User: The target is the PpiC domain of a parvulin-like PPIase from Rickettsia felis.

Target sequence: KEQIKVAHILVKSQKEANNIKTKLSKGGNFTKLAEESSLDKASASNGGVIGYILLNQPGQLVPEFEKKAFALKVNEVSTPVKTDFGWHIIKVLE

Starting antibody Fv, numbered sequentially along each chain: VH: EVQLVQSGAEVKKPGESLKISCKGSGYNLSDSHIGWVRQMPGKGLEWMGIINVHNNNTRYSPSFQGQVTISADKSISTAYLQWSSLKASDTAMYYCARLQHIIDVLAFWGQGTLVTVSS VL: DIVMTQSPDSLAVSLGERATINCKSSQSLLDSKLDKNLLAWYQQKPGQPPKLLIYWASKRFSGVPDRFSGSGSGTDFTLTISSLQAEDVAVYYCQQDYDYPWTFGQGTKVEIK

Predicted complex (target, then binder):
């Protein structure tokens, strides 16, 4: 797939990311957790939705995020991913 | 490569209406935030406002509130800027720009639409 | 509204020399949750749209040459071009995205001396 639709929850620490992942594993609502917890203000207002990201797009922001996201199946939620921005919990929506 | 493609240059008279467009080329803008920026001839950049294309939630700079309408049609991945009655002082270059995910900064800019309003 | 003030308004620098542009905001741009200053720098070459150089005061955007760097915090920020190249002739703008309305500095024109 040349592009995927993704959402994420960005937090400051691995501990916070692990906590979010645990809540999701116990049936927590990704959209609500993103709205409540994510440091990415724009996507948090849309339930964590970033939108589409492109495979092999020059100037994409974060290689570690992208590598993990493209390895996920639809509706799969990632393990915590470290970037220069903090820690991400990623979900592929399409 | 993702690009924002804006509608072409316009030459208009005062009192006429105008709607200019900004469309993602090879990219779906339906979940994007698109900002509009004015640059008057020889002047700096002025933020006019921003739209969340997903839900049409729109925010205007106070200087532009009531002066323009920012809108979007997510089904065709397009954002719009429109005037109901142009003034000569609306002569300017108008840029659209997309917020980059995660950092929430206007990172990807259209080529600009020159609007000239004169008698 | 947050007022962004750049200095100088114009600057002439010899090829290979350092160019320094200052930007001051009327209030702190530090976002306490992110622990980041919400300040961006843009380059606008003649006849072209603005191009993002720096975000969060000091982070270089993808594809931006290493000679561009940003620094500062709170209300005082600096863009540095460590070794000016001919293609760096442009107007440079700082912009805050801390609070609406988002605002730009007035611009600094950089020329070759």
């Amino acid at each position: 797939k040349e592009q995927i639709k993704v959402a994420h929850i960005l937090v400051k620490s691995q501990k916070e990311a692990n906590n979010i992942k645990t809540k999701l594993s116990k049936g927590g609502n990704f959209t609500k957790l993103a709205e409540e917890s994510s440091l990415d203000k724009a996507s948090a207002s849309n339930g964590g939705v970033i939108g589409y990201i492109l495979l092999n797009q020059p100037g994409q922001l974060v290689p570690e995020f992208e590598k993990k996201a493209f390895a996920l199946k639809v509706n799969e939620v990632s393990t915590p991913v470290k970037t220069d921005f903090g820690w991400h919990i990623i979900k592929v929506l399409e | 490569e993702v690009q924002l493609v804006q509608s072409g240059a316009e030459v208009k008279k005062p009192g006429e209406s105008l709607k200019i467009s900004c469309k993602g080329s090879g990219y779906n803008l339906s979940d994007s935030h698109i900002g509009w920026v004015r640059q008057m001839p020889g002047k700096g950049l002025e933020w006019m406002g921003i739209i969340n294309v997903h839900n049409n939630n729109t925010r205007y700079s106070p200087s532009f509130q009531g002066q323009v309408t920012i809108s979007a049609d997510k089904s065709i991945s397009t954002a719009y800027l429109q005037w109901s009655s142009l003034k000569a002082s609306d002569t300017a270059m108008y840029y659209c720009a997309r917020l980059q995910h995660i950092i929430d900064v206007l990172a990807f800019w259209g080529q600009g639409t020159l609007v000239t309003v004169s008698s | 509204d947050i007022v962004m003030t750049q200095s100088p308004d114009s600057l002439a620098v010899s090829l290979g020399e350092r160019a320094t542009i200052n930007c001051k905001s009327s209030q702190s741009l530090l976002d306490s949750k992110l622990d980041k200053n919400l300040l961006a720098w843009y380059q606008q070459k003649p006849g072209q749209p603005p191009k993002l150089l720096i975000y969060w005061a000091s982070k270089r955007f993808s594809g931006v040459p290493d000679r561009f760097s940003g620094s500062g915090s709170g209300t005082d920020f600096t863009l540095t071009i460590s070794s000016l190249q001919a293609e760096d002739v442009a107007v440079y703008y700082c912009q805050q995205d801390y609070d609406y309305p988002w605002t730009f500095g007035q611009g600094t024109k950089v020329e070759i001396k």

Reply: All structures and binding effects discussed here are predictions, and none has been measured.

User: The first round is light-chain Asp35Glu. How does it do?

Reply: It ranks level with the start, which remains the working design. Asp35, in CDR-L1, only grazes target Lys12, while the longer glutamate reaches it to form a salt bridge. Heavy-chain Asp104 also gains a hydrogen bond to the backbone of target Lys41. The new contacts bring no clear advantage.

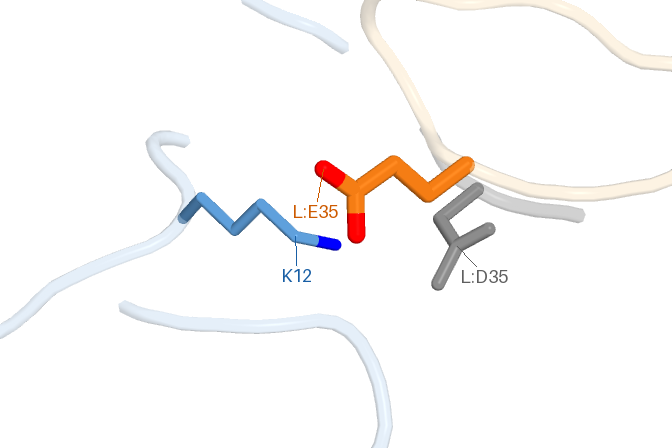
Light-chain Asp35Glu near target Lys12, with the old side chain gray, the new one orange and target residues blue. Dashes in these pictures mark polar contacts in a single prediction; the discussion ignores those that don't recur across predictions.

User: What about heavy-chain Tyr27Lys, Asp31Asn and Arg98Val with light-chain Tyr55Asn?

Reply: That combination scores below the working design. Heavy-chain position 27 loses its hydrogen bond to the backbone of target Tyr52 and its packing against target Leu54, and position 31 loses a salt bridge to target Lys5. Position 98 has no stable contact either way. Light-chain Asn55 gives up the tyrosine's contact with target Phe85, though light-chain Lys59 now meets that ring. Removing the aromatic side chains may be costly, but no mutation is isolated here.

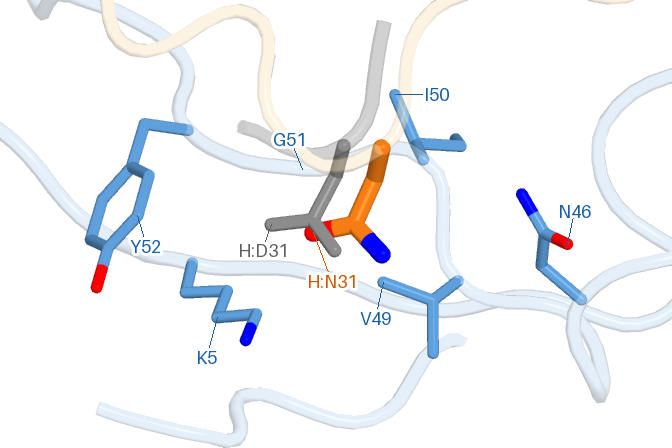
Heavy-chain Asp31Asn with target Lys5, Val49, Gly51 and Tyr52.

User: And heavy-chain His101Asn?

Reply: The ranking hardly moves. His101, in CDR-H3, rests against target Ile50, whereas the smaller asparagine just brushes it and target Asp40, Ala42 and Ser43. The histidine's packing appears dispensable.

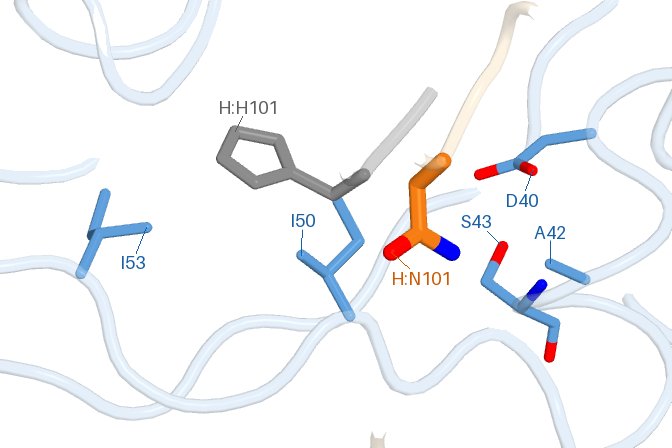
Heavy-chain His101Asn among target Asp40, Ala42, Ser43 and Ile50.

User: What happens with light-chain Leu34Arg?

Reply: By the model, it is about as likely to bind as before. Arginine keeps the leucine's contact with target Leu39, presumably through its hydrocarbon stem. It also puts a positive charge near target Lys41, whose salt bridge with light-chain Asp31 disappears, yet no clear penalty follows.

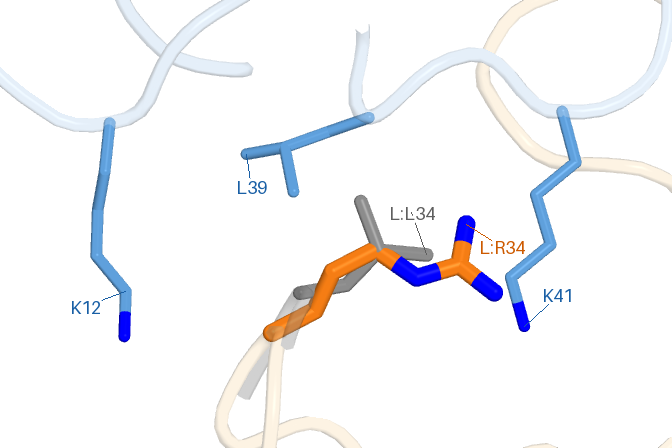
Light-chain Leu34Arg beside target Leu39 and Lys41.

User: How does heavy-chain Asp31Asn fare alone?

Reply: It scores about the same as the working design. The neutral amide loses the salt bridge to target Lys5 but still lies against target Val49 and Gly51, and heavy-chain Asp104 picks up a hydrogen bond to the target's Lys41 backbone. Losing this charge is therefore unlikely to explain the second round by itself.

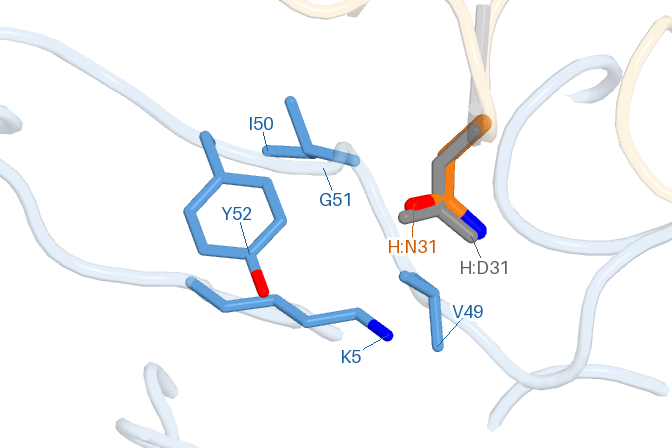
Heavy-chain Asp31Asn near target Lys5, Val49 and Gly51.

User: Next come heavy-chain Asn52Asp and His101Tyr with light-chain Leu34Arg and Lys59Arg.

Reply: Together they leave the ranking essentially unchanged. Heavy-chain Tyr101 extends its packing from target Ile50 to Ile53 and Val62 and hydrogen-bonds to target Glu66. The backbone of CDR-H1 gains bonds to target Gln3, while light-chain Arg59 skims target Asp84 and Phe85.

However, heavy-chain Asp52 loses the hydrogen bond to target Asn46, and heavy-chain His33 and His54 lose their packing. Light-chain Arg34 sits near the like charge of target Lys41, and both it and light-chain Lys33 leave target Leu39. Gains and losses may cancel.

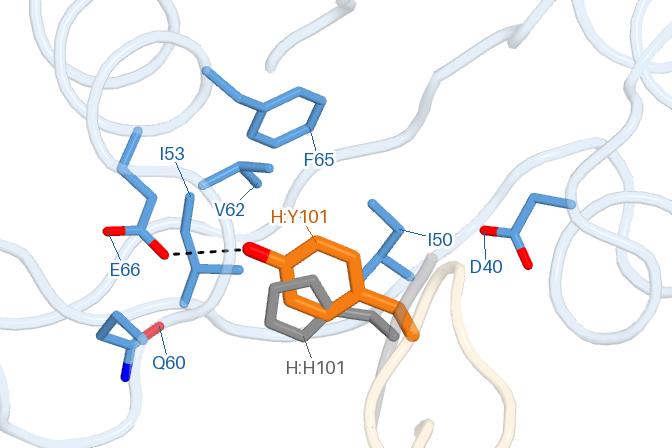
Heavy-chain His101Tyr with target Ile50, Ile53, Val62 and Glu66.

User: What does heavy-chain Asn52Tyr do?

Reply: It ties, roughly, so the start is still the working design. This CDR-H2 tyrosine preserves the hydrogen bond to target Asn46 and also leans on that residue, while heavy-chain His54 stops doing so. That looks like a trade, and a new contact between light-chain Phe61 and target Gly59 does not tip it.

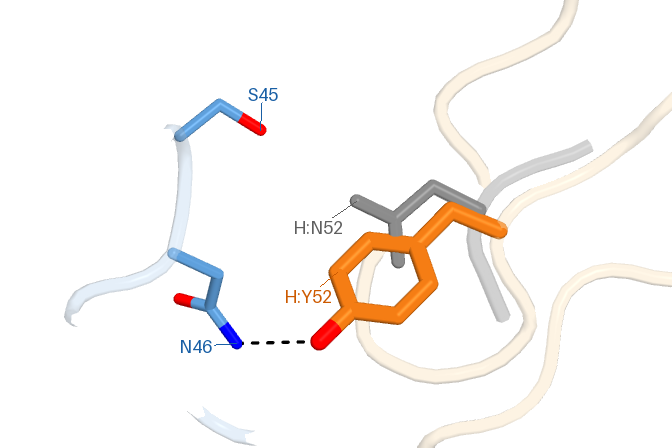
Heavy-chain Asn52Tyr beside target Ser45 and Asn46.

User: And heavy-chain Tyr27Asp, Asn28Ser, Asp31Glu and Ile102Ala together?

Reply: These rank far worse, and the model finds no reliable binding arrangement, so only the old contacts can be described. The three CDR-H1 residues lay along the target strand from Val49 to Leu54, with one also bridging to target Lys5. Ile102 nestled against target His8 and Phe85, which alanine may be too short to do. Any of the four could contribute.

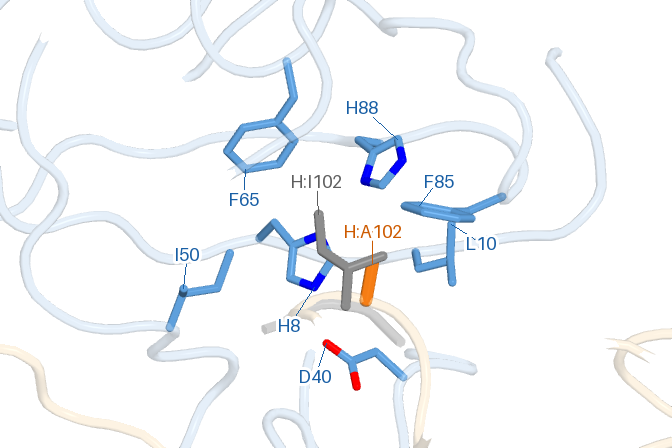
Heavy-chain Ile102Ala with target His8, Leu10, Asp40 and Phe85.

User: How about heavy-chain Gly26Leu, Asn28Ile and His101Leu with light-chain Trp56Leu?

Reply: The model makes this design much less likely to bind and cannot place it confidently. Previously, the heavy-chain residues touched target Leu54 (faintly), Tyr52 and Ile50, respectively, and light-chain Trp56 lay against target Phe85. Losing that broad ring, or glycine's backbone freedom, could matter, but the effects cannot be separated.

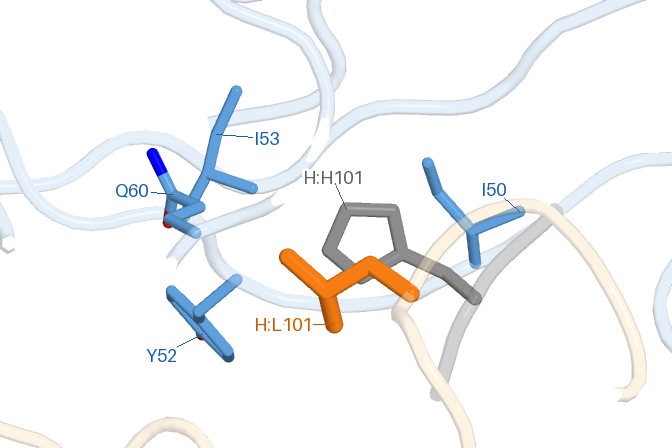
Heavy-chain His101Leu near target Ile50, Tyr52 and Ile53.

User: What comes of heavy-chain Asn28Asp and His101Asn with light-chain Lys33Arg and Asp35Glu?

Reply: This set scores above the start, and all four mutations enter the working design. Light-chain Arg33 keeps the lysine's contact with target Leu39 and adds a hydrogen bond to the backbone of target Ser37, a good partner for a guanidinium group. Light-chain Glu35 again pairs with target Lys12, and heavy-chain His33 gains a hydrogen bond to target Ser45. Heavy-chain Asp28 and Asn101 have looser contacts with target Tyr52 and Ile50 than their predecessors.

Glu35 and Asn101 each made no difference alone, so the gain may come from the other two mutations or from the combination.

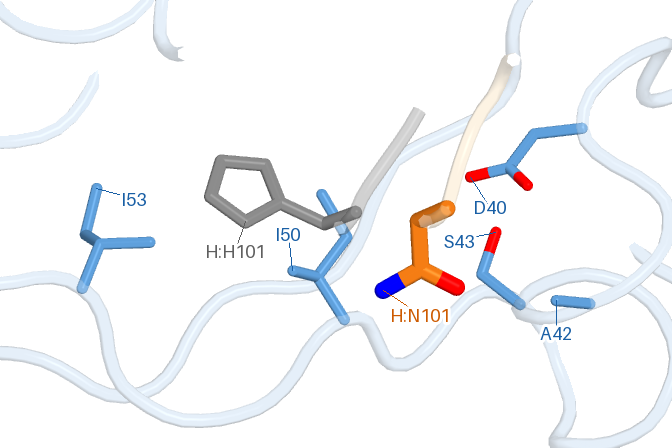
Heavy-chain His101Asn with target Asp40, Ala42, Ser43 and Ile50.

User: From there, what does heavy-chain Asp104Glu do?

Reply: It ranks worse than the new working design. Both acids sit near the like charge of target Asp40 and hydrogen-bond to the backbone of target Lys41 and Ala42. With glutamate, though, heavy-chain Ile102 loses its packing against target Asp40, and light-chain Asp31 its salt bridge to target Lys41. The extra methylene may unsettle its neighbors, despite a new salt bridge between light-chain Lys59 and target Asp84.

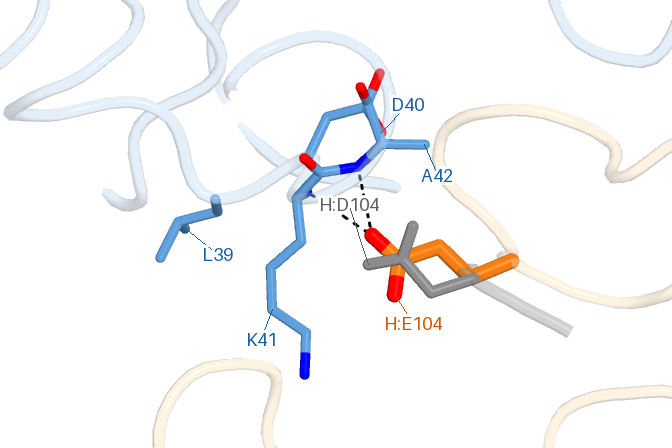
Heavy-chain Asp104Glu beside target Asp40, Lys41 and Ala42.

User: And heavy-chain Ile103Leu with light-chain Arg33Leu, Leu34Met and Leu38Ala?

Reply: The variant scores below the working design. Heavy-chain Leu103 still meets target Phe85, and light-chain Leu33 and Met34 still meet target Leu39. But leucine cannot make the arginine's hydrogen bond to target Ser37, and light-chain Ala38 loses a faint contact with target Lys41.

The salt bridge to that lysine also goes, as does heavy-chain Asp104's bond to target Ala42, while heavy-chain Gln100 gains one to target Gln60. Keeping hydrophobic contacts seems insufficient here, though no single mutation can be blamed.

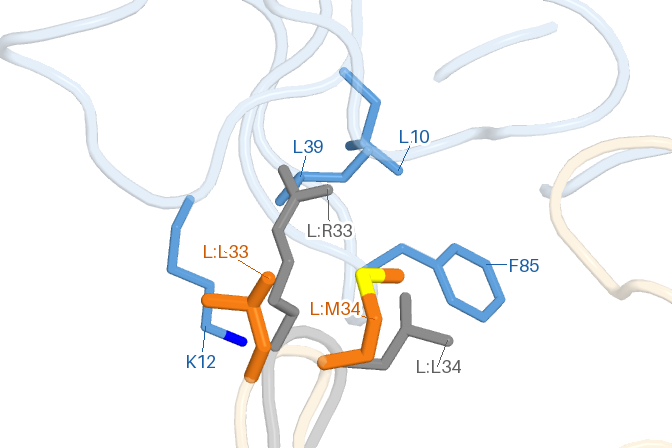
Light-chain Arg33Leu and Leu34Met near target Lys12 and Leu39, with the old binder laid onto the new pose.

User: What about heavy-chain Tyr27Phe, Ile103Leu and Asp104Tyr with light-chain Phe61Gly?

Reply: They rank far worse, with no trustworthy model of the complex. In the working design, heavy-chain Tyr27 touches the target only lightly, light-chain Phe61 has no lasting contact, and heavy-chain Ile103 rests on target Phe85. A bulky tyrosine in place of Asp104 might disrupt the fit against target Lys41 and Ala42, but that is only one possible cause.

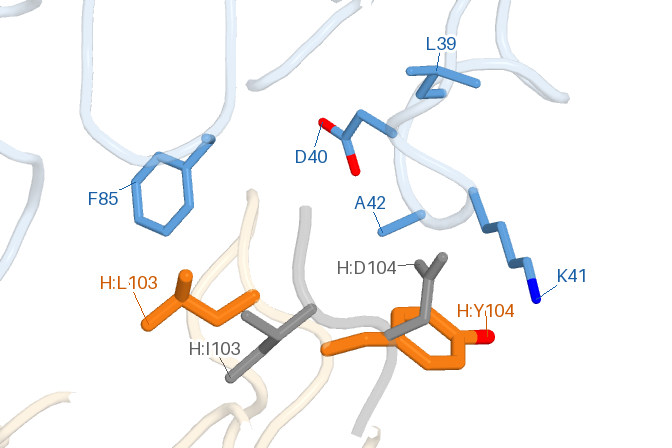
Heavy-chain Asp104Tyr and Ile103Leu with target Asp40, Lys41, Ala42 and Phe85.

User: How does heavy-chain Ile102Ser do?

Reply: This lone mutation makes the design far less likely to bind, by the model, and leaves its placement uncertain. Ile102 fits against target His8, Asp40 and Phe85, and its backbone hydrogen-bonds to Asp40. A small, polar serine probably cannot fill that space. This suggests a hydrophobic anchor and fits the earlier drop in the set containing Ile102Ala.

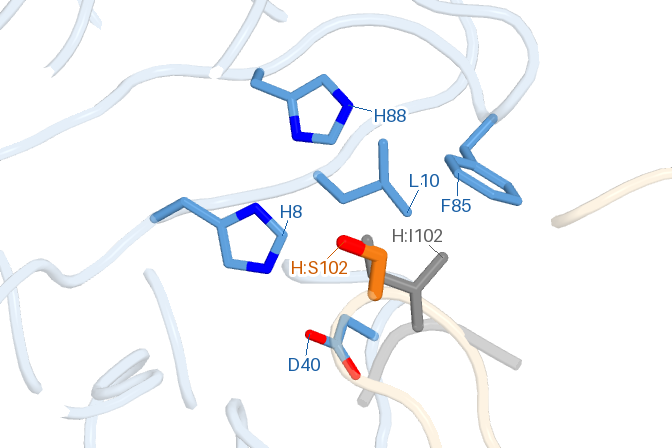
Heavy-chain Ile102Ser among target His8, Leu10, Asp40 and Phe85.

User: And light-chain Leu38Trp?

Reply: It scores far below the working design. Leu38 only brushes target Lys41, and tryptophan makes no consistent target contact, so direct contacts explain little. Elsewhere, heavy-chain Ile102 trades packing against target Asp40 for Phe65, heavy-chain Asp104 loses its bond to target Ala42, and light-chain Lys59 pairs with target Asp84. The large ring may push CDR-H3 out of position.

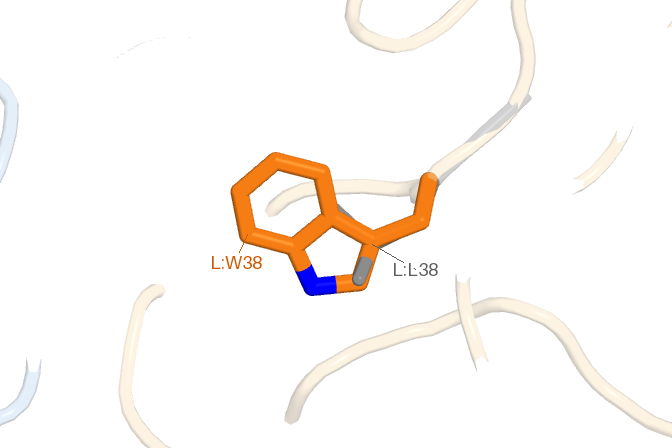
Light-chain Leu38Trp, with the old binder laid onto the new pose and no target residue close enough to draw.

User: What happens with light-chain Lys59Arg?

Reply: It ranks better and joins the working design. Lys59, in CDR-L2, has no stable target contact, whereas arginine hydrogen-bonds to the backbone of target Asp84. Its longer reach and additional hydrogen-bond donors plausibly account for the gain. In the sixth round's combination it made only glancing contact, so context may matter.

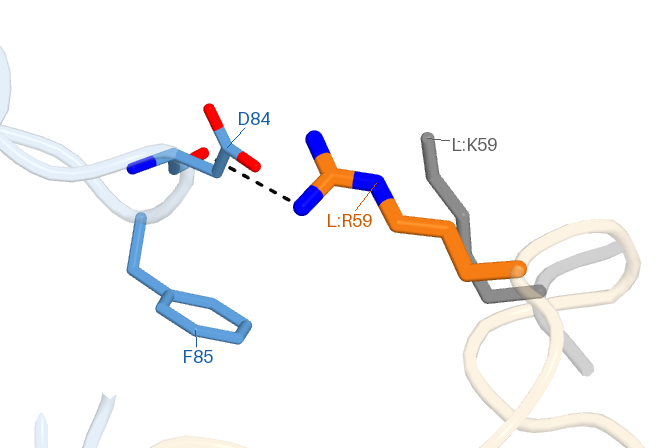
Light-chain Lys59Arg beside target Asp84 and Phe85.

User: How does heavy-chain Asp104Glu fare in this background?

Reply: Here it scores far below the working design. Glutamate keeps the bond to target Ala42, remains near target Asp40, and even adds packing and a hydrogen bond with target Lys41. Those contacts do not explain the drop, but both backgrounds favor the shorter acid.

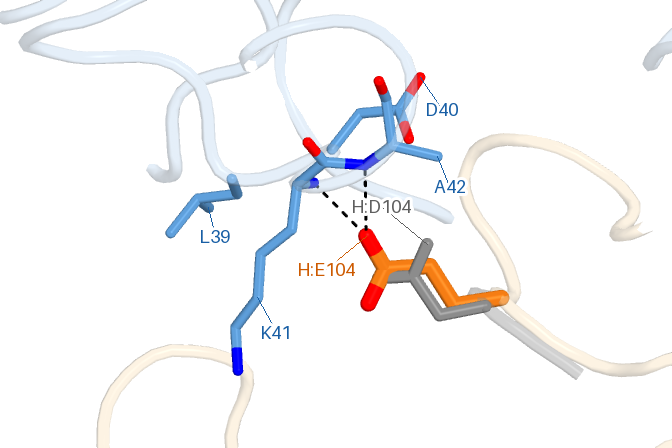
Heavy-chain Asp104Glu with target Asp40, Lys41 and Ala42.

User: And heavy-chain Gly26Ile, His54Leu and Leu99Tyr with light-chain Phe61Asn?

Reply: The predicted chance of binding falls sharply, and no dependable complex emerges. Heavy-chain His54 had rested against target Asn46, heavy-chain Gly26 and Leu99 had only grazed target Leu54 and Ala42, and light-chain Phe61 had no persistent contact. Altered loop shapes could be responsible, but the cause is unresolved.

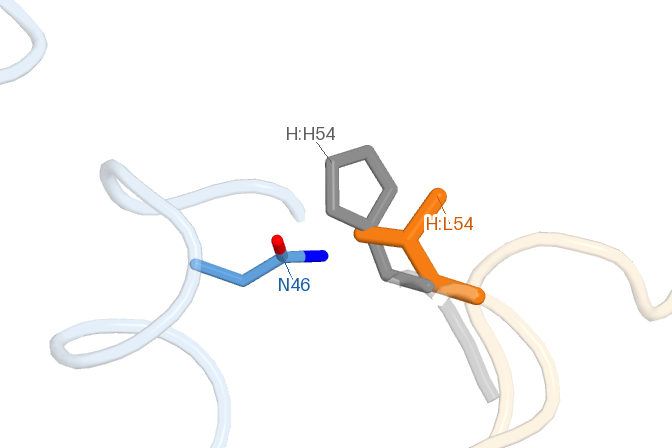
Heavy-chain His54Leu beside target Asn46.

User: Which design comes out best, and what does this target want?

Reply: The best carries heavy-chain Asn28Asp and His101Asn with light-chain Lys33Arg, Asp35Glu and Lys59Arg. It ranks better than the start, and its predicted interface is moderately confident.

Final sequence: VH: EVQLVQSGAEVKKPGESLKISCKGSGYDLSDSHIGWVRQMPGKGLEWMGIINVHNNNTRYSPSFQGQVTISADKSISTAYLQWSSLKASDTAMYYCARLQNIIDVLAFWGQGTLVTVSS VL: DIVMTQSPDSLAVSLGERATINCKSSQSLLDSRLEKNLLAWYQQKPGQPPKLLIYWASRRFSGVPDRFSGSGSGTDFTLTISSLQAEDVAVYYCQQDYDYPWTFGQGTKVEIK

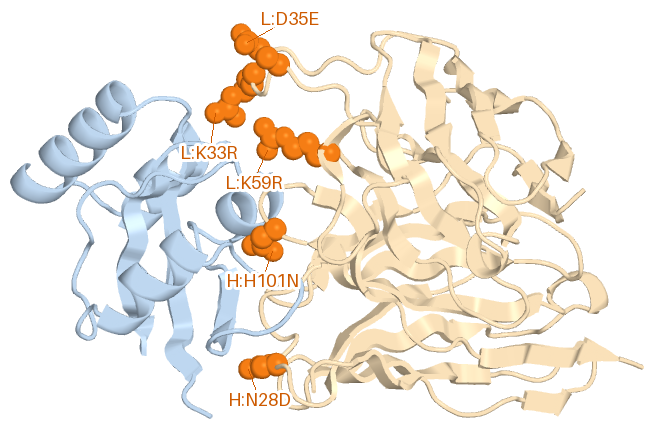
The whole final complex, with the target pale blue, the binder pale orange and side chains that differ from the start as orange spheres.

The predictions favor a hydrophobic anchor, heavy-chain Ile102, against target His8 and Phe85, and a short acid at heavy-chain 104 beside the target's Ala42 backbone. Heavy-chain Ile103 and light-chain Tyr55 and Trp56 also surround target Phe85, though none was changed alone.

Around this core, they favor arginine at light-chain 59, reaching the backbone of target Asp84. Light-chain Arg33, bonding to target Ser37, and Glu35, pairing with target Lys12, are supported only as part of a group. Heavy-chain 31, 52 and 101 and light-chain 34 each tolerated a substitution, and gaining or losing a salt bridge did not by itself move the ranking.

The predictions argue against a small polar residue at heavy-chain 102, glutamate at heavy-chain 104 and tryptophan at light-chain 38. They also counsel caution over replacing heavy-chain Gly26 or Tyr27, since every combination that did so ranked worse.